# Variants of a nanobody designed against bacterial L-rhamnose mutarotase

The starting design was a 115-residue nanobody, modelled across a patch of helices, loops and a strand on bacterial L-rhamnose mutarotase.

Target sequence: MQRVAQIIRLKPEVIQEYKRIHAAVWPGVLEQIHGSGIRNYSIFLREPENLLFAYFEYHGDDLAADMARMADDPTTQEWWKVTDPMQSPLETIAEGEWWAGAEEVFHTD

Starting nanobody sequence: QLQLVESGGGLVQAGGSMRLSCAASRNVDLWFMGWHRQAPGKQRELVAKIINEVPIYADSVKGRFTISRDNTKNTVYLQMNSLKVEDTAVYYCAATKRFVTEGYWGQGTQVTVSS

Predicted starting complex, target first:
Amino acid sequence: MQRVAQIIRLKPEVIQEYKRIHAAVWPGVLEQIHGSGIRNYSIFLREPENLLFAYFEYHGDDLAADMARMADDPTTQEWWKVTDPMQSPLETIAEGEWWAGAEEVFHTD
Amino acid sequence: QLQLVESGGGLVQAGGSMRLSCAASRNVDLWFMGWHRQAPGKQRELVAKIINEVPIYADSVKGRFTISRDNTKNTVYLQMNSLKVEDTAVYYCAATKRFVTEGYWGQGTQVTVSS
């Protein structure tokens, strides 16, 4: 199992819409998330900085391969067409990132 | 598999403008599309990239270059204004899928800026 933390900015004009659509995420998107080995997935918003923090636990065998398969899912692609314009990537994202990855510096059970 | 074809390069006087095009062989709406350039004897460097409609620019081209895309034509553009001699390079189109670090590259198009 691998813990993943990620960060992205949320545009201030879309905060209410972002919250609204995440209260009822499309079933096909949720199915793809679960099918990719992702569990305990939470997204937190910090206002007024408008930062989104995501945390999830990955239980699969190859995270890169599972993420690549997720990127090919048509329902997930349609979802990202809605959410991507709401977000602004950090200037320091690595290649292939939309959300910036963050290093785990502490863990306890 | 993805093919990328650049066009629009050539010779231009300093202070002039030029528009590069990159046509993709299939849908790239959610791909990271971008332009890199390589001057003789230099390393290839990022010029601009666009994810969906969110552009990111190298500092050296901010305010002068604009990246855009037309998803109905699977095409990405680089509008280059106020060109300088130091902008002379081979310009490469690049496409990367989300979550994938290996990308696809075009063959490149020469841009030469004369003083």
């Amino acid at each position: 199992m691998q813990r993943v933390a990620q960060i992205i900015r949320l545009k201030p004009e879309v905060i209410q819409e972002y919250k609204r659509i995440h209260a009822a995420v499309w079933p096909g998107v949720l199915e793809q998330i679960h099918g990719s080995g992702i569990r305990n997935y939470s997204i937190f918003l910090r206002e007024p900085e408008n930062l989104l923090f995501a945390y999830f636990e990955y239980h699969g065998d190859d995270l890169a391969a599972d993420m690549a398969r997720m990127a090919d899912d048509p329902t997930t692609q349609e979802w990202w067409k809605v959410t991507d314009p709401m977000q602004s990537p950090l200037e320091t994202i690595a290649e292939g990132e939309w959300w910036a990855g963050a290093e785990e510096v502490f863990h306890t059970d | 598999q993805l093919q990328l074809v650049e066009s629009g390069g050539g010779l231009v006087q300093a202070g002039g403008s030029m528009r590069l095009s990159c046509a993709a062989s299939r849908n790239v709406d959610l791909w990271f599309m971008g332009w890199h350039r390589q001057a003789p004897g230099k390393q290839r460097e990022l010029v601009a990239k666009i994810i969906n409609e969110v552009p990111i620019y190298a500092d050296s081209v901010k305010g002068r270059f604009t990246i855009s895309r037309d998803n109905t034509k699977n095409t990405v553009y680089l509008q280059m204004n106020s060109l300088k001699v130091e902008d002379t390079a081979v310009y490469y189109c690049a496409a990367t899928k989300r979550f994938v670090t290996e990308g696809y590259w075009g063959q490149g198009t020469q841009v030469t800026v004369s003083s």

Residues are numbered sequentially along each chain, not by an antibody scheme. In the binder's CDR1, Leu30 rested against target Gln77 and Lys81, and Phe32 lay over target Gly96, Glu97 and Trp98. In CDR2, Ile51 touched target Trp98, Asn52 met target Asp84, and Val54 reached target Pro89 and Trp98. In CDR3, Lys97 and Arg98 formed salt bridges with target Asp72 and Asp84, respectively, while Phe99 sat against target Met67 and Trp80.

All structures and mutation effects came from computation, and none was measured experimentally. Each variant was made from the best design up to that point, called the parent sequence, and compared with it.

## 1. F99E

Binder Phe99, which contacted target Met67 and Trp80 and shared a backbone hydrogen bond with target Gly96, was changed to glutamate. Predicted affinity was essentially unchanged, and the parent sequence was kept.

Glu99 retained the hydrogen bond and the Met67 contact but exchanged target Trp80 for Ala71, and binder Val100 reached target Ala68. These new contacts may have offset the loss of the ring.

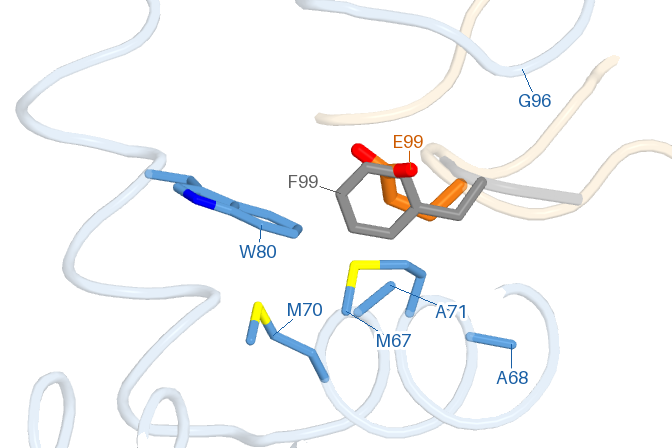
The F99E site, with the old side chain in gray, the new one in orange, and target residues including Met67, Ala71, Trp80 and Gly96 in blue. The close-ups each come from a single predicted structure, whose polar contacts are dashed; the text counts only contacts that most of the models share.

## 2. R98P

Proline replaced binder Arg98, which lay against target Trp80 and Trp98 while pairing with target Asp84. Predicted affinity fell sharply, and the mutation was dropped.

The variant could not be placed reliably on the target. Proline has neither the charge nor the reach of arginine, so it probably gave up both the salt bridge and the tryptophan contacts.

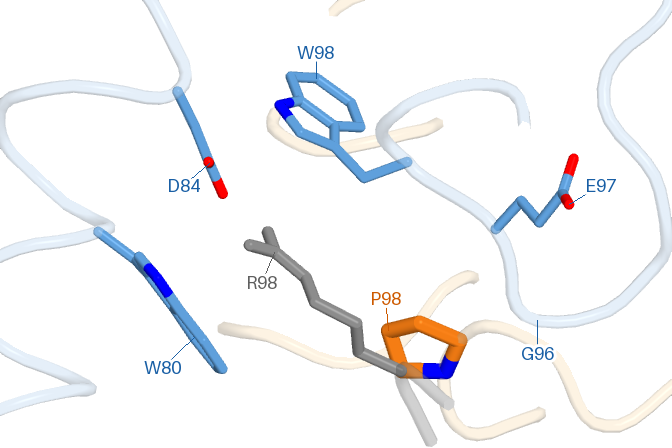
R98P laid onto the parent's pose, with target Trp80, Asp84 and Trp98.

## 3. K49M and R98H

Binder Lys49, in CDR2, only grazed target Ile93 and became methionine. Binder Arg98, the partner of target Trp80, Asp84 and Trp98, became histidine. This variant was expected to be a much weaker binder, so neither mutation was kept.

No dependable binding geometry emerged. Histidine is short and mostly neutral, which would make it a poor partner for Asp84, although the effects of the two mutations could not be separated.

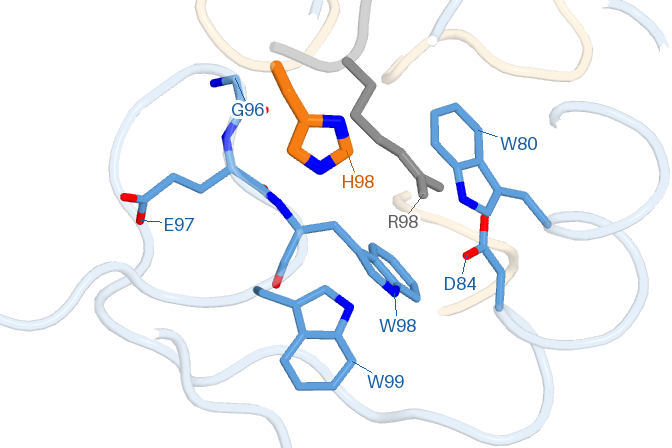
R98H superimposed on the parent's pose, near target Trp80, Asp84, Trp98 and Trp99.

## 4. F32S

In CDR1, serine took the place of Phe32, whose ring covered target Gly96, Glu97 and Trp98. The modelled interface was about as good as before, and the parent sequence stayed in place.

Ser32 made no persistent contact with the target. That the ring could be removed so cheaply suggests that it contributed little, despite lying in the interface.

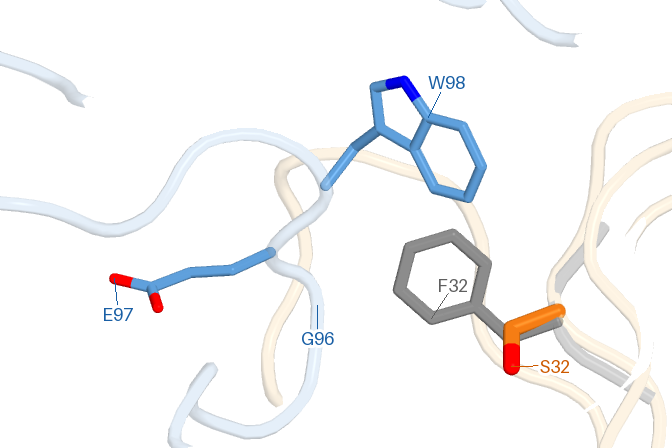
F32S beside target Gly96, Glu97 and Trp98.

## 5. N52Y and R98N

This variant altered two binder residues that met target Asp84. Asn52 became tyrosine, and Arg98, which also touched target Trp80 and Trp98, became asparagine. The modelled interface deteriorated severely, and both mutations were discarded.

The binder's position became uncertain. A short, neutral asparagine cannot reproduce the arginine salt bridge, which may account for the loss, but the bulky tyrosine could also have contributed.

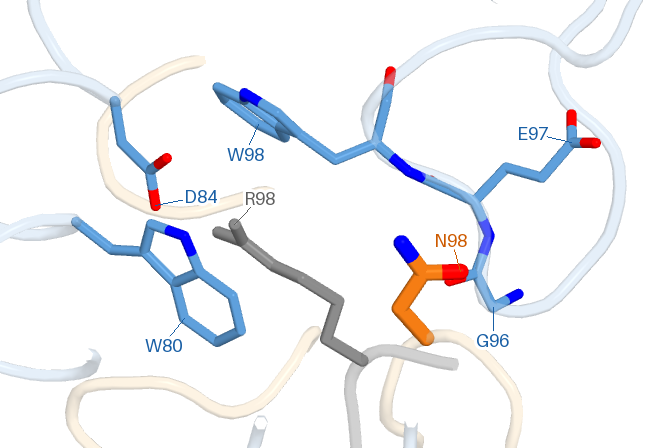
R98N overlaid on the parent's pose, with target Trp80, Asp84 and Trp98.

## 6. R98F

Phenylalanine was substituted for binder Arg98 at its site against target Trp80, Asp84 and Trp98. A large fall in predicted affinity followed, leaving the parent sequence unchanged.

The complex was too uncertain for contacts to be assigned. A phenyl ring can in principle stack with tryptophans, but it offers nothing to a carboxylate, and hydrophobic bulk alone was apparently insufficient.

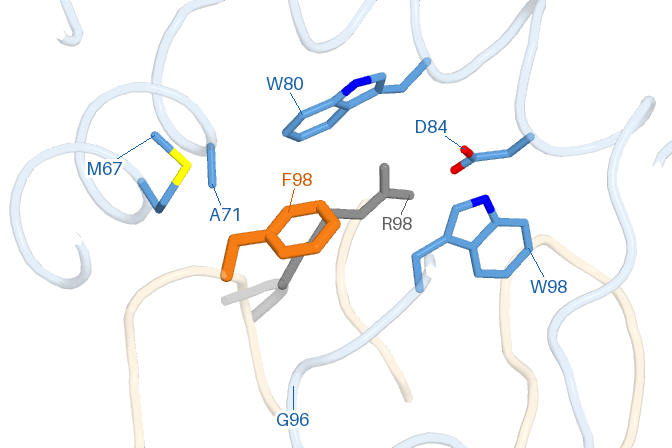
R98F placed on the parent's pose, among target residues including Met67, Trp80, Asp84 and Trp98.

## 7. R98Y

Binder Arg98, with its salt bridge to target Asp84 and its contacts with target Trp80 and Trp98, was changed to tyrosine. The variant was expected to bind far more weakly and was set aside.

It settled into no trustworthy arrangement. A hydroxyl can donate a hydrogen bond, but it seemingly could not stand in for the flat, positive guanidinium group, which suits both an acid and aromatic rings.

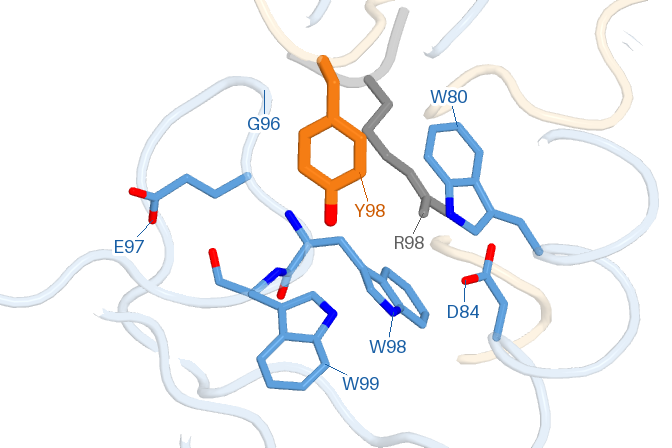
R98Y mapped onto the parent's pose, beside target Trp80, Asp84, Trp98 and Trp99.

## 8. F99R

Arginine replaced binder Phe99, which lay against target Met67 and Trp80 and bonded to the backbone of target Gly96. Predicted affinity dropped steeply, and phenylalanine was retained.

The model gave no reliable placement. Since glutamate had been tolerated, loss of the ring alone does not explain the result. A long, positive side chain may fit poorly next to binder Lys97 and Arg98.

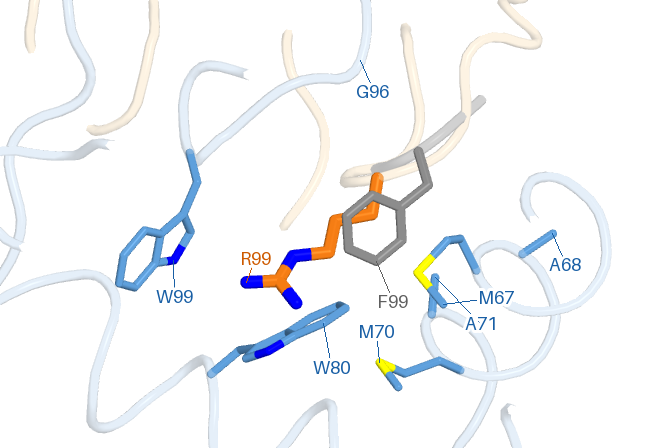
F99R with target Met67, Met70, Trp80 and Gly96.

## 9. G103F

Binder Gly103, a CDR3 residue with no lasting target contact, was changed to phenylalanine. Predicted affinity rose, and this variant became the parent sequence.

Phe103 rested against target Glu95, and binder Lys49 gained a salt bridge to the same glutamate. The ring probably extended the interface onto this target loop and may have helped position Glu95 for pairing with the lysine.

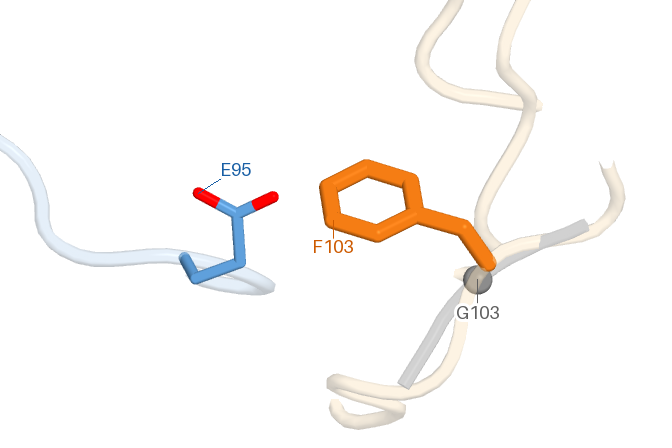
G103F next to target Glu95.

## 10. K97N

In the parent sequence now carrying Phe103, binder Lys97 formed a salt bridge with target Asp72. When it was changed to asparagine, the modelled interface deteriorated greatly, and the mutation was not adopted.

The variant's orientation on the target was unresolved. Asparagine is shorter and uncharged, so the likely cause was loss of the ion pair that tied CDR3 to this helical part of the target.

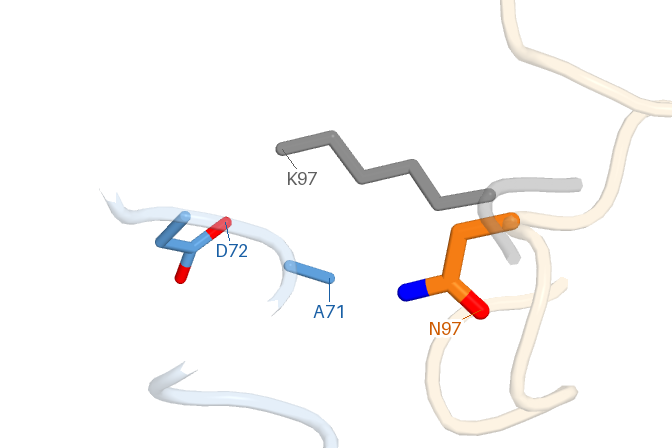
K97N near target Ala71 and Asp72.

## 11. F99K

Lysine was introduced at binder Phe99, the neighbor of target Met67, Trp80 and Gly96. The result was expected to be a weaker binder, and the parent sequence stood.

No new contacts could be read with confidence. The decline was consistent with a positive charge being unfavorable here, as arginine had suggested.

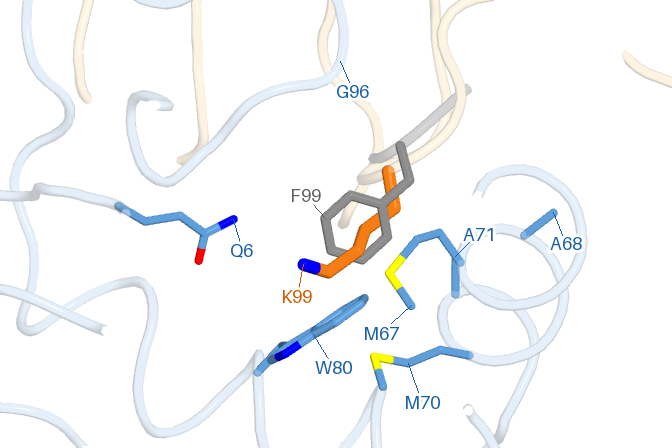
F99K among target residues including Gln6, Met67, Trp80 and Gly96.

## 12. F99I

Binder Phe99 was next changed to isoleucine, again at the site formed by target Met67, Trp80 and Gly96. Predicted affinity fell by a wide margin, so the mutation was rejected.

The binding mode was poorly defined. Hydrophobicity alone was evidently not enough. Isoleucine branches close to the backbone and might disturb the hydrogen bond to Gly96, which phenylalanine and glutamate both maintained.

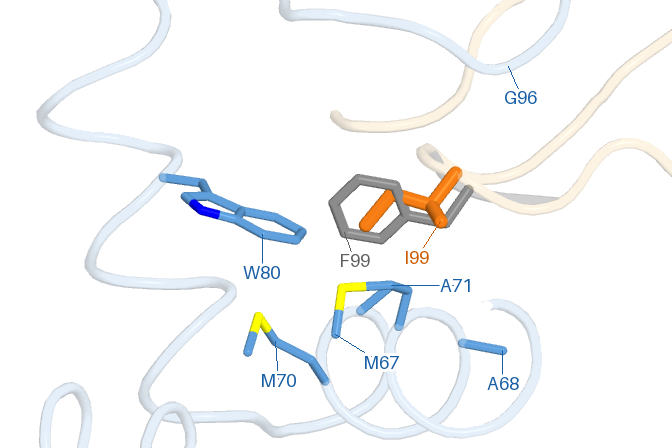
F99I beside target Met67, Met70, Trp80 and Gly96.

## 13. N52R

In the current parent sequence, binder Asn52 hydrogen-bonded to the backbone of target Asp84 and touched target Trp98. With arginine in its place, the modelled interface improved, and N52R was carried forward alongside G103F.

Arg52 lay against both target residues and formed a salt bridge with Asp84, while binder Val100 gained contact with target Ala68. The benefit probably came from bringing another positive group to the acidic and aromatic patch already engaged by binder Arg98.

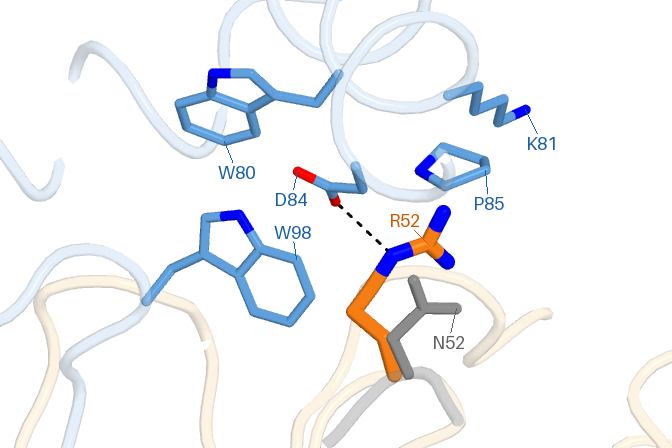
N52R with target Trp80, Lys81, Asp84, Pro85 and Trp98.

## 14. V54L and F99S

Binder Val54, which touched target Pro89, became leucine. Binder Phe99, by now contacting target Met70 as well as Met67, Trp80 and Gly96, became serine. Predicted affinity fell substantially, and neither change was retained.

Leu54 still touched Pro89, and binder Phe32 picked up contact with target Trp98. Ser99 kept Met67 and the backbone bond to Gly96 but lost Met70 and Trp80. That lost packing is a plausible cause, though a cost from the leucine could not be excluded.

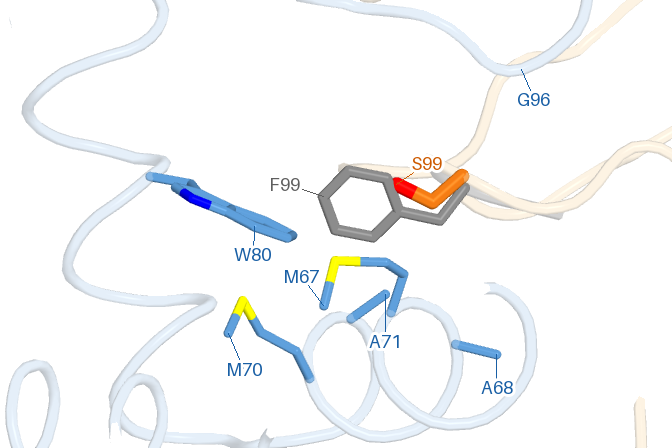
F99S near target Met67, Met70, Trp80 and Gly96.

## 15. D29E and I51V

Binder Asp29, in CDR1, made only marginal contact with target Lys81 and became glutamate. Binder Ile51, which sat against target Ile93 and Trp98, became valine. The variant was expected to be a stronger binder, and both mutations entered the parent sequence.

Glu29 still only brushed Lys81, and Val51 kept the same partners as isoleucine. The contacts therefore did not explain the gain, and neither mutation could be credited alone.

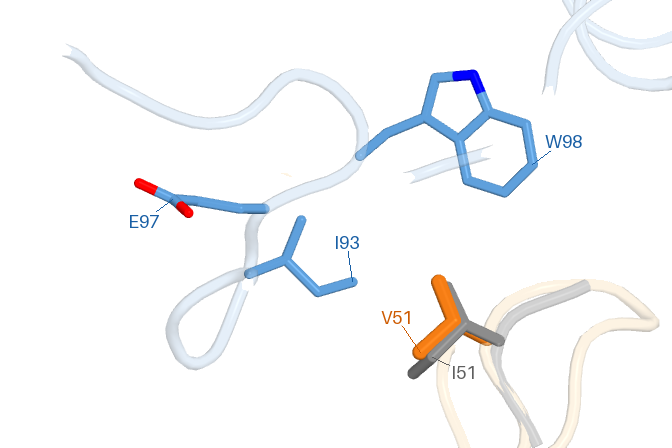
I51V beside target Ile93, Glu97 and Trp98.

## 16. K49Y

Tyrosine replaced binder Lys49, which formed a salt bridge with target Glu95. The modelled interface deteriorated, and lysine was kept.

Tyr49 leaned on Glu95 and hydrogen-bonded to the backbone of target Ile93. Elsewhere in the binder, His36 gained a hydrogen bond to Glu95 and Phe32 touched target Trp98, while Val51 lost contact with Ile93. The additions apparently did not make up for the lost salt bridge and hydrophobic contact.

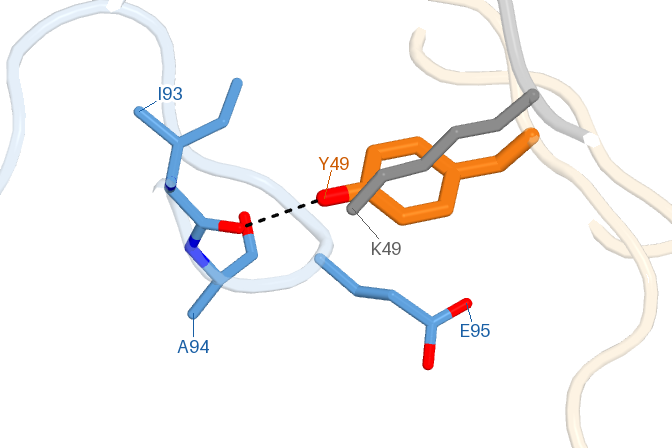
K49Y along target Ile93, Ala94 and Glu95.

## The final design

The best design was variant 15, which carried D29E, I51V, N52R and G103F. Its predicted affinity was far above that of the starting design, although confidence in the modelled interface was moderate.

Final nanobody sequence: QLQLVESGGGLVQAGGSMRLSCAASRNVELWFMGWHRQAPGKQRELVAKIVREVPIYADSVKGRFTISRDNTKNTVYLQMNSLKVEDTAVYYCAATKRFVTEFYWGQGTQVTVSS

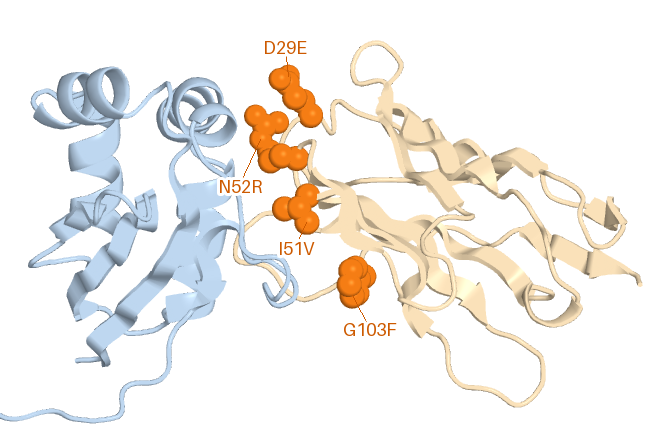
The whole final complex, with the target in pale blue, the binder in pale orange, and side chains that differ from the start as orange spheres.

## What this target wants from a binder

The predictions favor long, positive side chains facing the target's acidic residues. Binder Arg98 and Arg52 shared target Asp84 and Trp98, Lys97 paired with target Asp72, and Lys49 paired with target Glu95. They also favor phenylalanine over glycine at binder position 103, against Glu95.

At binder position 99, the predictions support phenylalanine, which contacted target Met67, Met70 and Trp80 while its backbone bonded to Gly96. Glutamate was tolerated there in the starting design, as was serine at binder position 32. Binder Glu29 and Val51 were favored as a pair.

The predictions argue against replacing binder Arg98, even with an aromatic residue, and against giving up either lysine salt bridge. They also disfavor a positive side chain or isoleucine at binder position 99, and serine there in combination with V54L.